The target is oxidized purine nucleoside triphosphate hydrolase, an enzyme that clears damaged nucleotides before they can enter DNA.

Target sequence: MFTSKLLTLVLVVQPGRVLLGMKKRGFGAGKWNGFGGKVQTGETIEQAARRELLEESGLTVDTLHKIGNIKFEFIGETELMDVHIFRADNYEGEPAESDEMRPQWFDIDKIPFSQMWADDILWFPLMLQKKRFLGYFKFQGHDVIVEHKLDEVEDL

The starting design was an 86-residue minibinder: MSEEKKKKTITIEFDEDSDGVRLDGKSYGKLSSGKEKLTLKFPADASSNEMLMEAALALFRLAKKGKISSLQLVRAVRLVLEALSQ

The two are predicted to dock like this:
Amino acid sequence: MFTSKLLTLVLVVQPGRVLLGMKKRGFGAGKWNGFGGKVQTGETIEQAARRELLEESGLTVDTLHKIGNIKFEFIGETELMDVHIFRADNYEGEPAESDEMRPQWFDIDKIPFSQMWADDILWFPLMLQKKRFLGYFKFQGHDVIVEHKLDEVEDL
Amino acid sequence: MSEEKKKKTITIEFDEDSDGVRLDGKSYGKLSSGKEKLTLKFPADASSNEMLMEAALALFRLAKKGKISSLQLVRAVRLVLEALSQ
Repeated sequence: MFTSKLLTLVLVVQPGRVLLGMKKRGFGAGKWNGFGGKVQTGETIEQAARRELLEESGLTVDTLHKIGNIKFEFIGETELMDVHIFRADNYEGEPAESDEMRPQWFDIDKIPFSQMWADDILWFPLMLQKKRFLGYFKFQGHDVIVEHKLDEVEDL
Repeated sequence: MSEEKKKKTITIEFDEDSDGVRLDGKSYGKLSSGKEKLTLKFPADASSNEMLMEAALALFRLAKKGKISSLQLVRAVRLVLEALSQ
């Protein structure tokens, strides 16, 4: 019987730039990513997204827009990662480095895709165009996609 | 003042009968004959990321139309990323 793990991911976007964090340790260390993590017992998914954004970046947001849901399978693992993806266009606070993440703004033309998870280049263009999507990615290790589905949708 | 770059072109070939893909002599998978080609032209001043994102969108549209497989899409995007990182 397969189980799934609920996770969140938040992209903070402003005209011409996106905020990413360098993951300093743990799963995905060495890659730039949005901010997020596991949904805890007693939280809604959106509450977890807000909490993780604050913990990892120092930022709070009023409005989160749910823009995607991607499921990840890793060959050799029995747990599916069910990632709920949000976009925020407004925020309060200043990005702050923590022990886990080093935030940095990237101009859209300088997004470091070669230092990000391999799926990101496939859906970042949709996210930047404010499109909504559903996806599935199967990884061999952390760097090789061996199967995928990605569909633009009208509603989530 | 620096010189304007010449127009940039990326051509990607897709094997008709398998999940093979080729770009600039580099390939993934078996390539017996390429029937589908995608040629992308970019302004001389296009950044690598602009080219990558435009290529990724074009490849996604081909996959959505059933013109290339999901594995061809992923392989093609990886080849483009590698080419633009040099």

The site on the target comprised a loop (Ile108 to Ser114), a largely hydrophobic helix (Ile121 to Gln129) and a stretch of strand (Val144 to Glu152). The binder's first helix reached all three through Asn49, Leu52, Met53 and Phe60. Its second helix, from Ser70 to Leu81, lay mainly against the strand and helix.

All structures and binding outcomes here were computed, not measured. Each variant was made from, and compared with, the best design so far, called the template.

## Variant 1: A63S

Introduced into the starting binder, A63S was a large predicted improvement for binding. Neither alanine nor serine at this first-helix position kept steady contact with the target. However, the binder's neighbouring Lys64 gained a hydrogen bond to the backbone of target Leu150 and a salt bridge with Asp151, while binder Ser70 lost a backbone hydrogen bond to target His148. The benefit was probably indirect, perhaps a small shift that seated Lys64. This variant became the template.

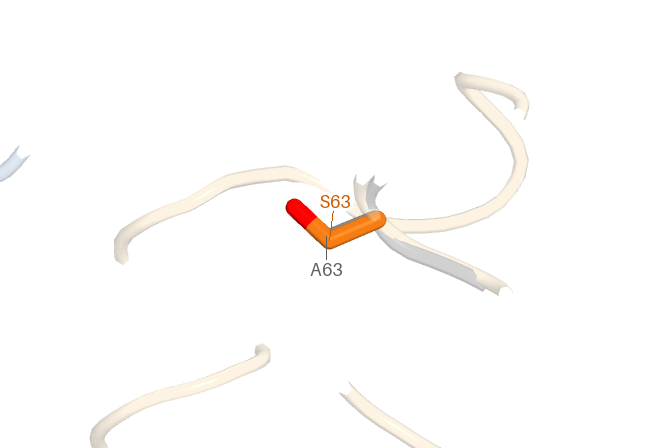
A63S, with no target residue near enough to draw; close-ups show the old side chain in gray, the new one in orange and target residues in blue. In every panel, a dashed line is a polar contact in that particular model; only those that persist from model to model count as bonds in the text.

## Variant 2: F60Y

F60Y likely made the design a tighter binder than the template. In the first helix, Phe60 had rested against the target's Leu126 and Leu150. Tyrosine gave up Leu126, kept Leu150 and hydrogen-bonded to the backbone of Leu150 and Glu152. The added hydroxyl may have helped by letting a greasy ring also engage polar backbone groups. F60Y was carried forward.

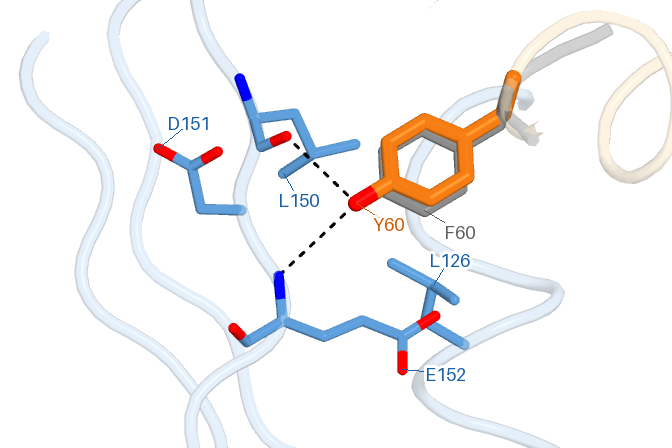
F60Y with target Leu126, Leu150, Asp151 and Glu152.

## Variant 3: L71I

The binder with L71I roughly matched the template in predicted binding. Leu71, in the second helix, had only grazed the target's Ile145 and Val146, whereas isoleucine settled against Val146. Exchanging similar hydrophobic side chains at this lightly engaged position apparently mattered little, and leucine stayed.

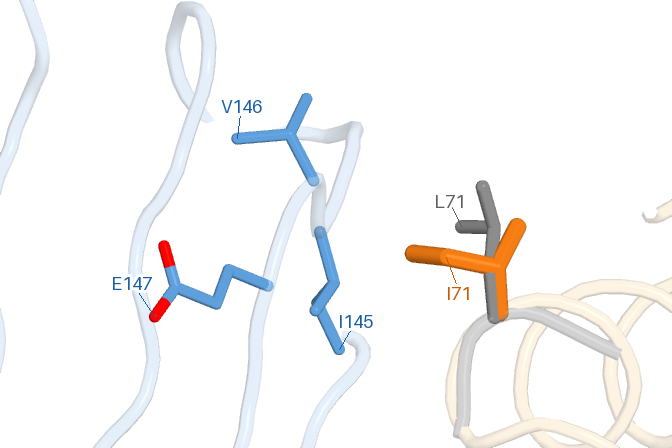
L71I with target Ile145, Val146 and Glu147.

## Variant 4: N49K and L73Q

When N49K and L73Q were put into the binder, modelled affinity fell sharply. Asn49, in the first helix, had hydrogen-bonded to the backbone of target Ile108, Asp109 and Ile111 while nestling against Asp109, Lys110 and Phe113. Lysine kept only a contact with Asp109. In the second helix, Gln73 gave up leucine's contact with target Leu122 but added a hydrogen bond to His148.

Elsewhere, binder Tyr60 and Lys64 lost their bonds to target Leu150, while Ser70 and Leu71 gained contacts with the strand. Losing the asparagine's hold on the loop was a plausible cause, though this pair could not separate the mutations. Neither was kept.

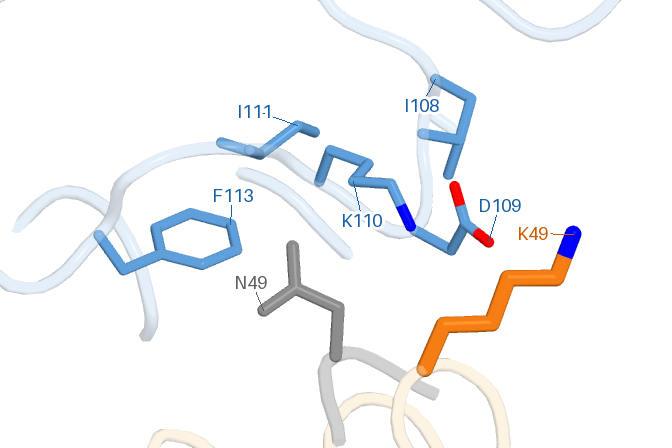
N49K with target Ile108, Asp109, Lys110, Ile111 and Phe113.

## Variant 5: N49L and L81M

With N49L and L81M, interaction with the target was predicted to be strongly disfavoured. No reliable bound arrangement emerged, so new contacts could not be read. Leucine is about the size of asparagine but has no amide to bond with the loop backbone. Leu81, in the second helix, had lain against target Phe113 and Ser114, and methionine's share in the loss was unknown. The template stood.

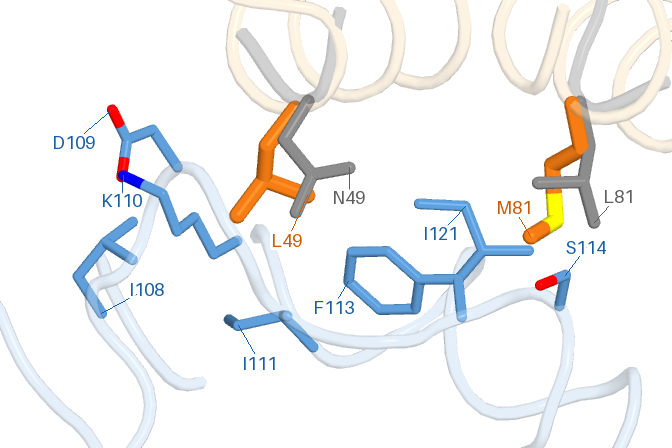
N49L and L81M laid onto the template's pose, with the target loop from Ile108 to Ser114 and Ile121.

## Variant 6: L73F

In silico, L73F lowered affinity for the target. Phenylalanine touched the same target residues as leucine, Leu122 and His148. Binder Leu57 gained contact with target Gln129, and Tyr60 lost its hydrogen bond to Leu150. The rigid, bulkier ring may have nudged the helices, but the contacts did not clearly explain the drop. The mutation was discarded.

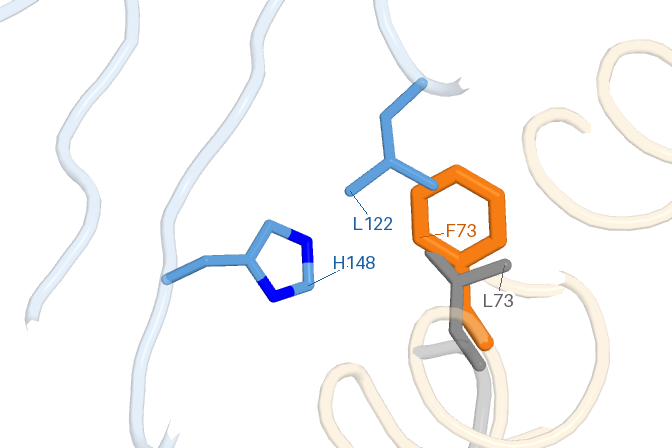
L73F with target Leu122 and His148.

## Variant 7: N49L and L52V

Introduced together, N49L and L52V were a large setback for predicted binding. The complex could not be modelled with confidence. Valine shortened a first-helix side chain that had rested on target Phe113 and Ile121, and leucine again removed the amide at position 49. Suspicion of that position grew, though it had not been changed alone. Both mutations were dropped.

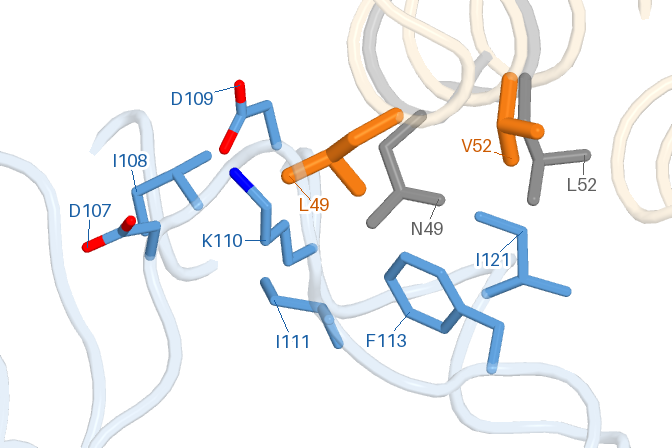
N49L and L52V laid onto the template's pose, with target Asp107 to Ile111, Phe113 and Ile121.

## Variant 8: K64H

K64H likely made the design a much looser binder. Lys64, in the first helix, had bonded to the backbone of target Leu150 and paired with Asp151, whereas histidine merely brushed Asp151. Shorter and mostly uncharged, it presumably lacked both the reach and the charge to hold this acidic part of the strand. Lysine was retained.

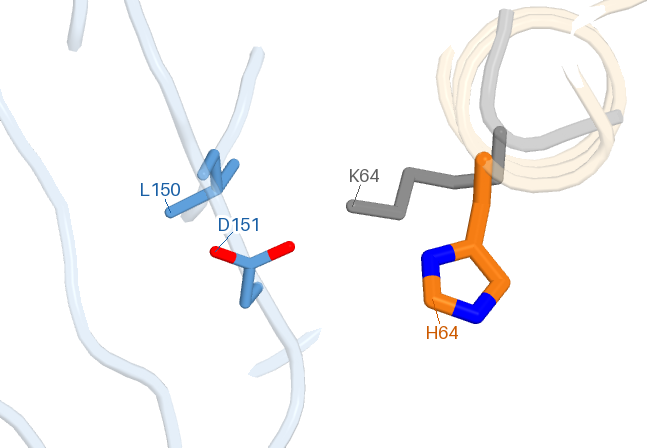
K64H with target Leu150 and Asp151.

## Variant 9: K64F and L73K

The binder with K64F and L73K fell far short of the template in predicted binding. Phe64 made no lasting contact, forfeiting the salt bridge and backbone bond. Lys73 left target Leu122 but lay against His148 and hydrogen-bonded to it. Binder Ser70 also gained a bond to His148, while Tyr60 lost its bond to Leu150. Given the K64H result, removing Lys64 could have been enough to cause the loss, leaving the effect of L73K unresolved. Neither was adopted.

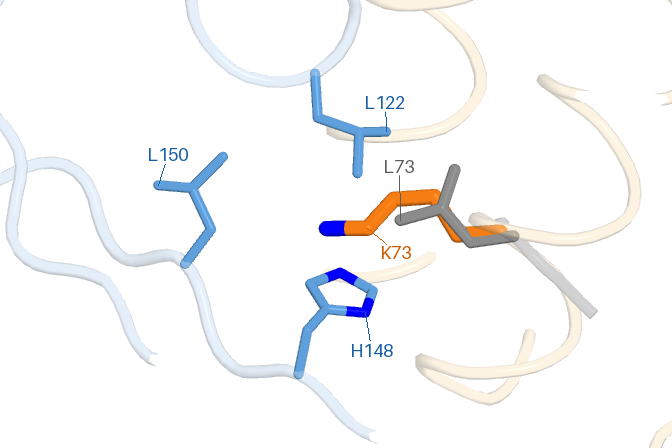
L73K with target Leu122, His148 and Leu150.

## Variant 10: S47F

When S47F was put into the binder, computed affinity fell steeply. Ser47, in the loop before the first helix, had hardly reached target Asp109, and phenylalanine pressed against it. The added contact did not account for the loss. An aromatic ring is a poor partner for a carboxylate, and serines often cap the start of a helix, so either could have contributed. Serine stayed.

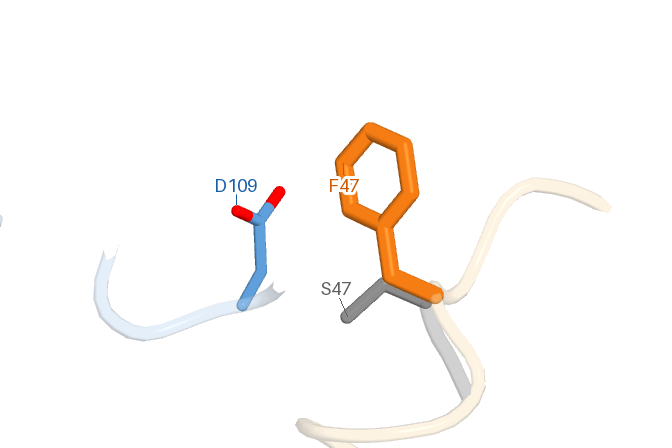
S47F with target Asp109.

## Variant 11: A56M and R78M

With A56M and R78M, modelled interaction was heavily disfavoured, and no dependable pose was found. Ala56, in the first helix, had sat against target Ile121, while Arg78, in the second, had only skimmed Val144. Methionine may have been too large for the alanine's space, but removing the arginine's charge could also have mattered. The template was unchanged.

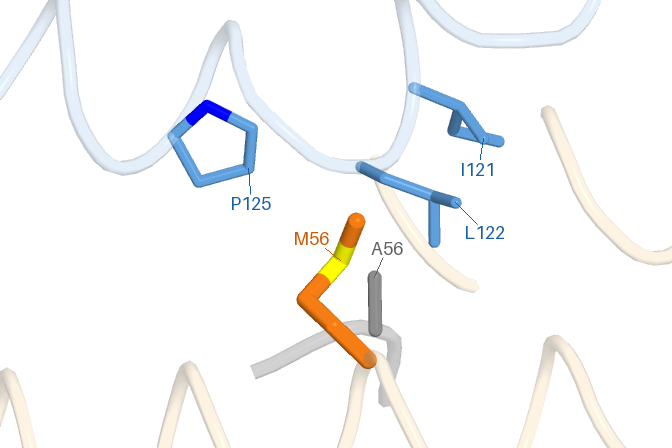
A56M with target Ile121, Leu122 and Pro125.

## Variant 12: N49Q and M53W

In silico, N49Q with M53W greatly lowered affinity. Again, the binder could not be placed reliably. Glutamine kept the amide but set it one carbon farther out, possibly beyond the position suited to the loop backbone. Tryptophan may have crowded the spot where Met53, in the first helix, had met target Phe113 and Pro125. Either could have been responsible, and neither was kept.

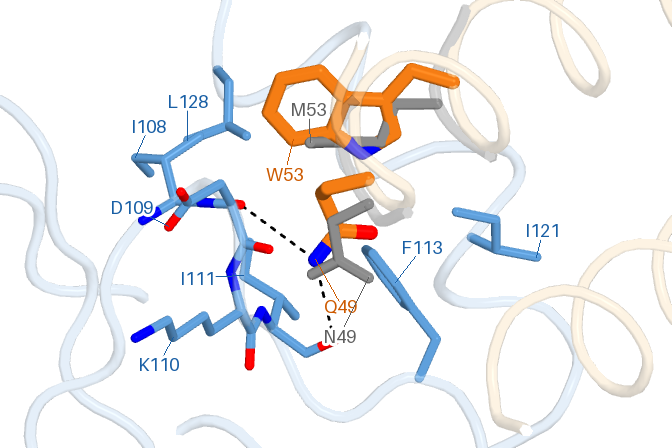
N49Q and M53W with target Ile108 to Ile111, Phe113, Ile121 and Leu128.

## Variant 13: S48N and L73Q

Introduced into the template, S48N and L73Q were a predicted improvement for binding. Position 48, in the first helix, had no steady target contact before or after. Gln73 again traded contact with target Leu122 for a hydrogen bond to His148, while still lying against that ring. Binder Tyr60 lost its bond to Leu150, which was evidently dispensable.

A polar partner may suit His148, but the gain could not be assigned to either mutation. The result did suggest that N49K had driven the loss in variant 4. Both mutations entered the template.

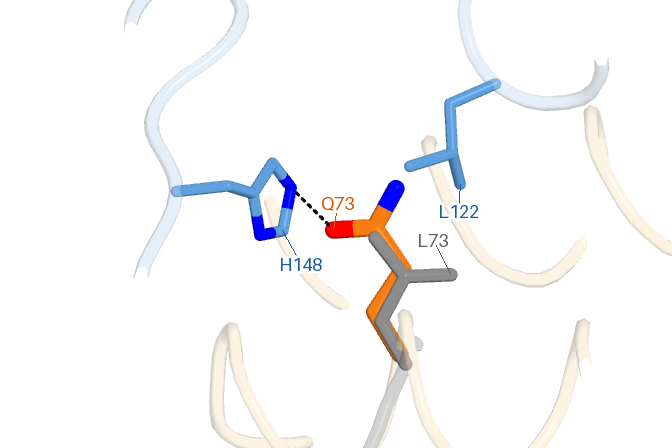
L73Q with target Leu122 and His148.

## Variant 14: L52V and Y60L

L52V with Y60L likely left the binder neither tighter nor looser. Val52 kept contact with target Ile121 but not Phe113. Leu60 rested on target Leu126, giving up tyrosine's contact with Leu150 and its backbone bond to Glu152. Binder Ala56 also lost touch with Ile121. Hydrophobic packing may have replaced the polar contact, or the mutations may have offset each other. Valine's tolerance here pointed to N49L as the main problem in variant 7. The template was retained.

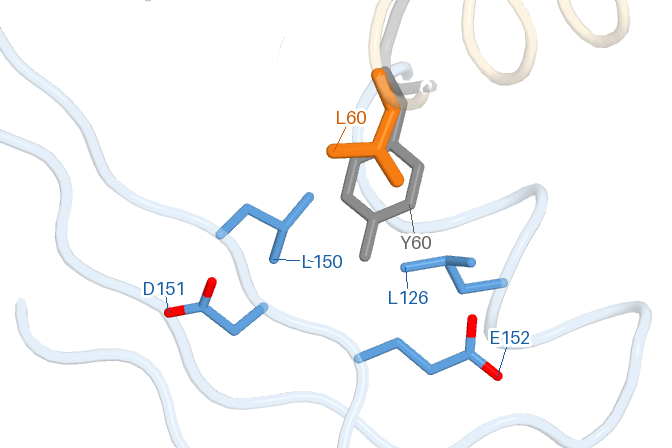
Y60L with target Leu126, Leu150, Asp151 and Glu152.

## Variant 15: L52W

The binder with L52W underperformed the template in predicted binding. Tryptophan contacted target Phe113 and Ile121, as leucine had. Binder Met53 gained contact with target Ile108, but Leu81 came away from Phe113 and Ser114. The large ring may have disturbed the fit of both helices around Phe113. Leucine stayed.

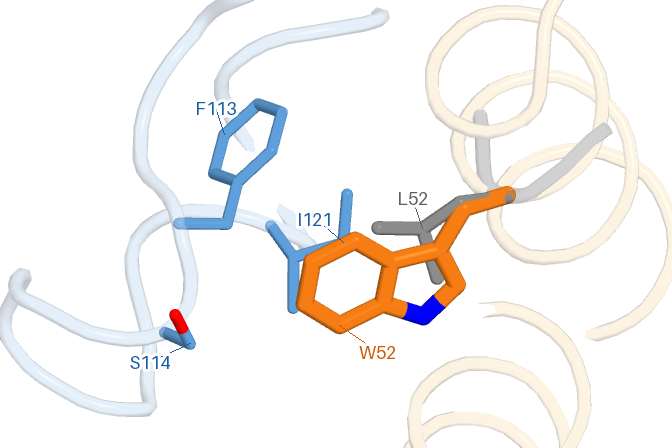
L52W with target Phe113, Ser114 and Ile121.

## Variant 16: L81S

When L81S was put into the binder, predicted affinity held about level. Serine lost leucine's contacts with target Phe113 and Ser114, while binder Met53 gained contact with Ile108 and Tyr60 gained a hydrogen bond to Glu152. Either these gains compensated or Leu81 had contributed little, which would mean its displacement alone did not explain the L52W result. The mutation was not kept.

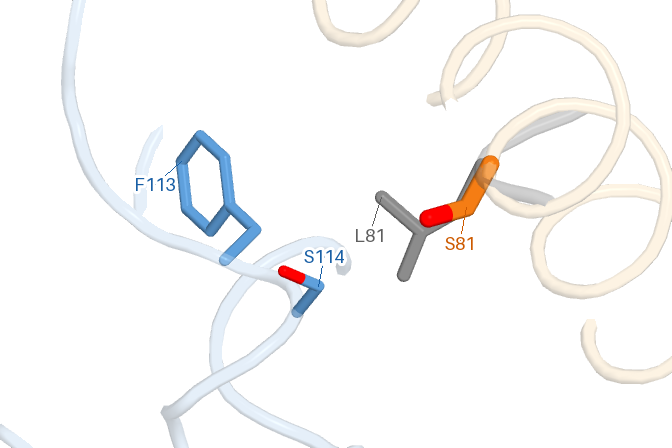
L81S with target Phe113 and Ser114.

## The final design

The best design overall was variant 13, carrying S48N, F60Y, A63S and L73Q. It was predicted to bind far better than the starting design, with a confidently modelled interface.

Final sequence: MSEEKKKKTITIEFDEDSDGVRLDGKSYGKLSSGKEKLTLKFPADASNNEMLMEAALALYRLSKKGKISSLQQVRAVRLVLEALSQ

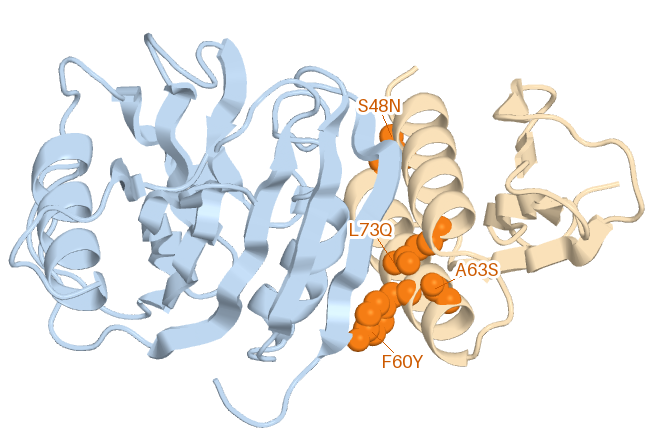
The final complex, with the target in pale blue, the binder in pale orange and the side chains that differ from the start as orange spheres.

## What this target wants

The predictions favoured a polar anchor at each end of the site. At one end, binder Asn49 bonded to the backbone of the target's Ile108, Asp109 and Ile111. Every variant replacing it fared far worse, although each carried a second mutation. At the other, binder Lys64 supplied a long, positive side chain for target Asp151 and the Leu150 backbone, apparently helped by Ser63.

Between them, the models favoured modestly sized hydrophobic side chains. Binder Leu52, Met53, Ala56, Leu57 and Val77 covered the target's Phe113, Ile121, Leu122 and Pro125, while Val74 met Ile145 and His148. Along the strand, tyrosine was preferred to phenylalanine at binder position 60, though leucine was tolerated alongside Val52. Gln73, facing target His148, was favoured in combination with Asn48. Positions 71 and 81 accepted isoleucine and serine, respectively.

The predictions argued against disturbing either anchor and against adding aromatic bulk at binder positions 47, 52 or 73. Larger side chains at 53 and 56 were also suspect, though only tested in pairs.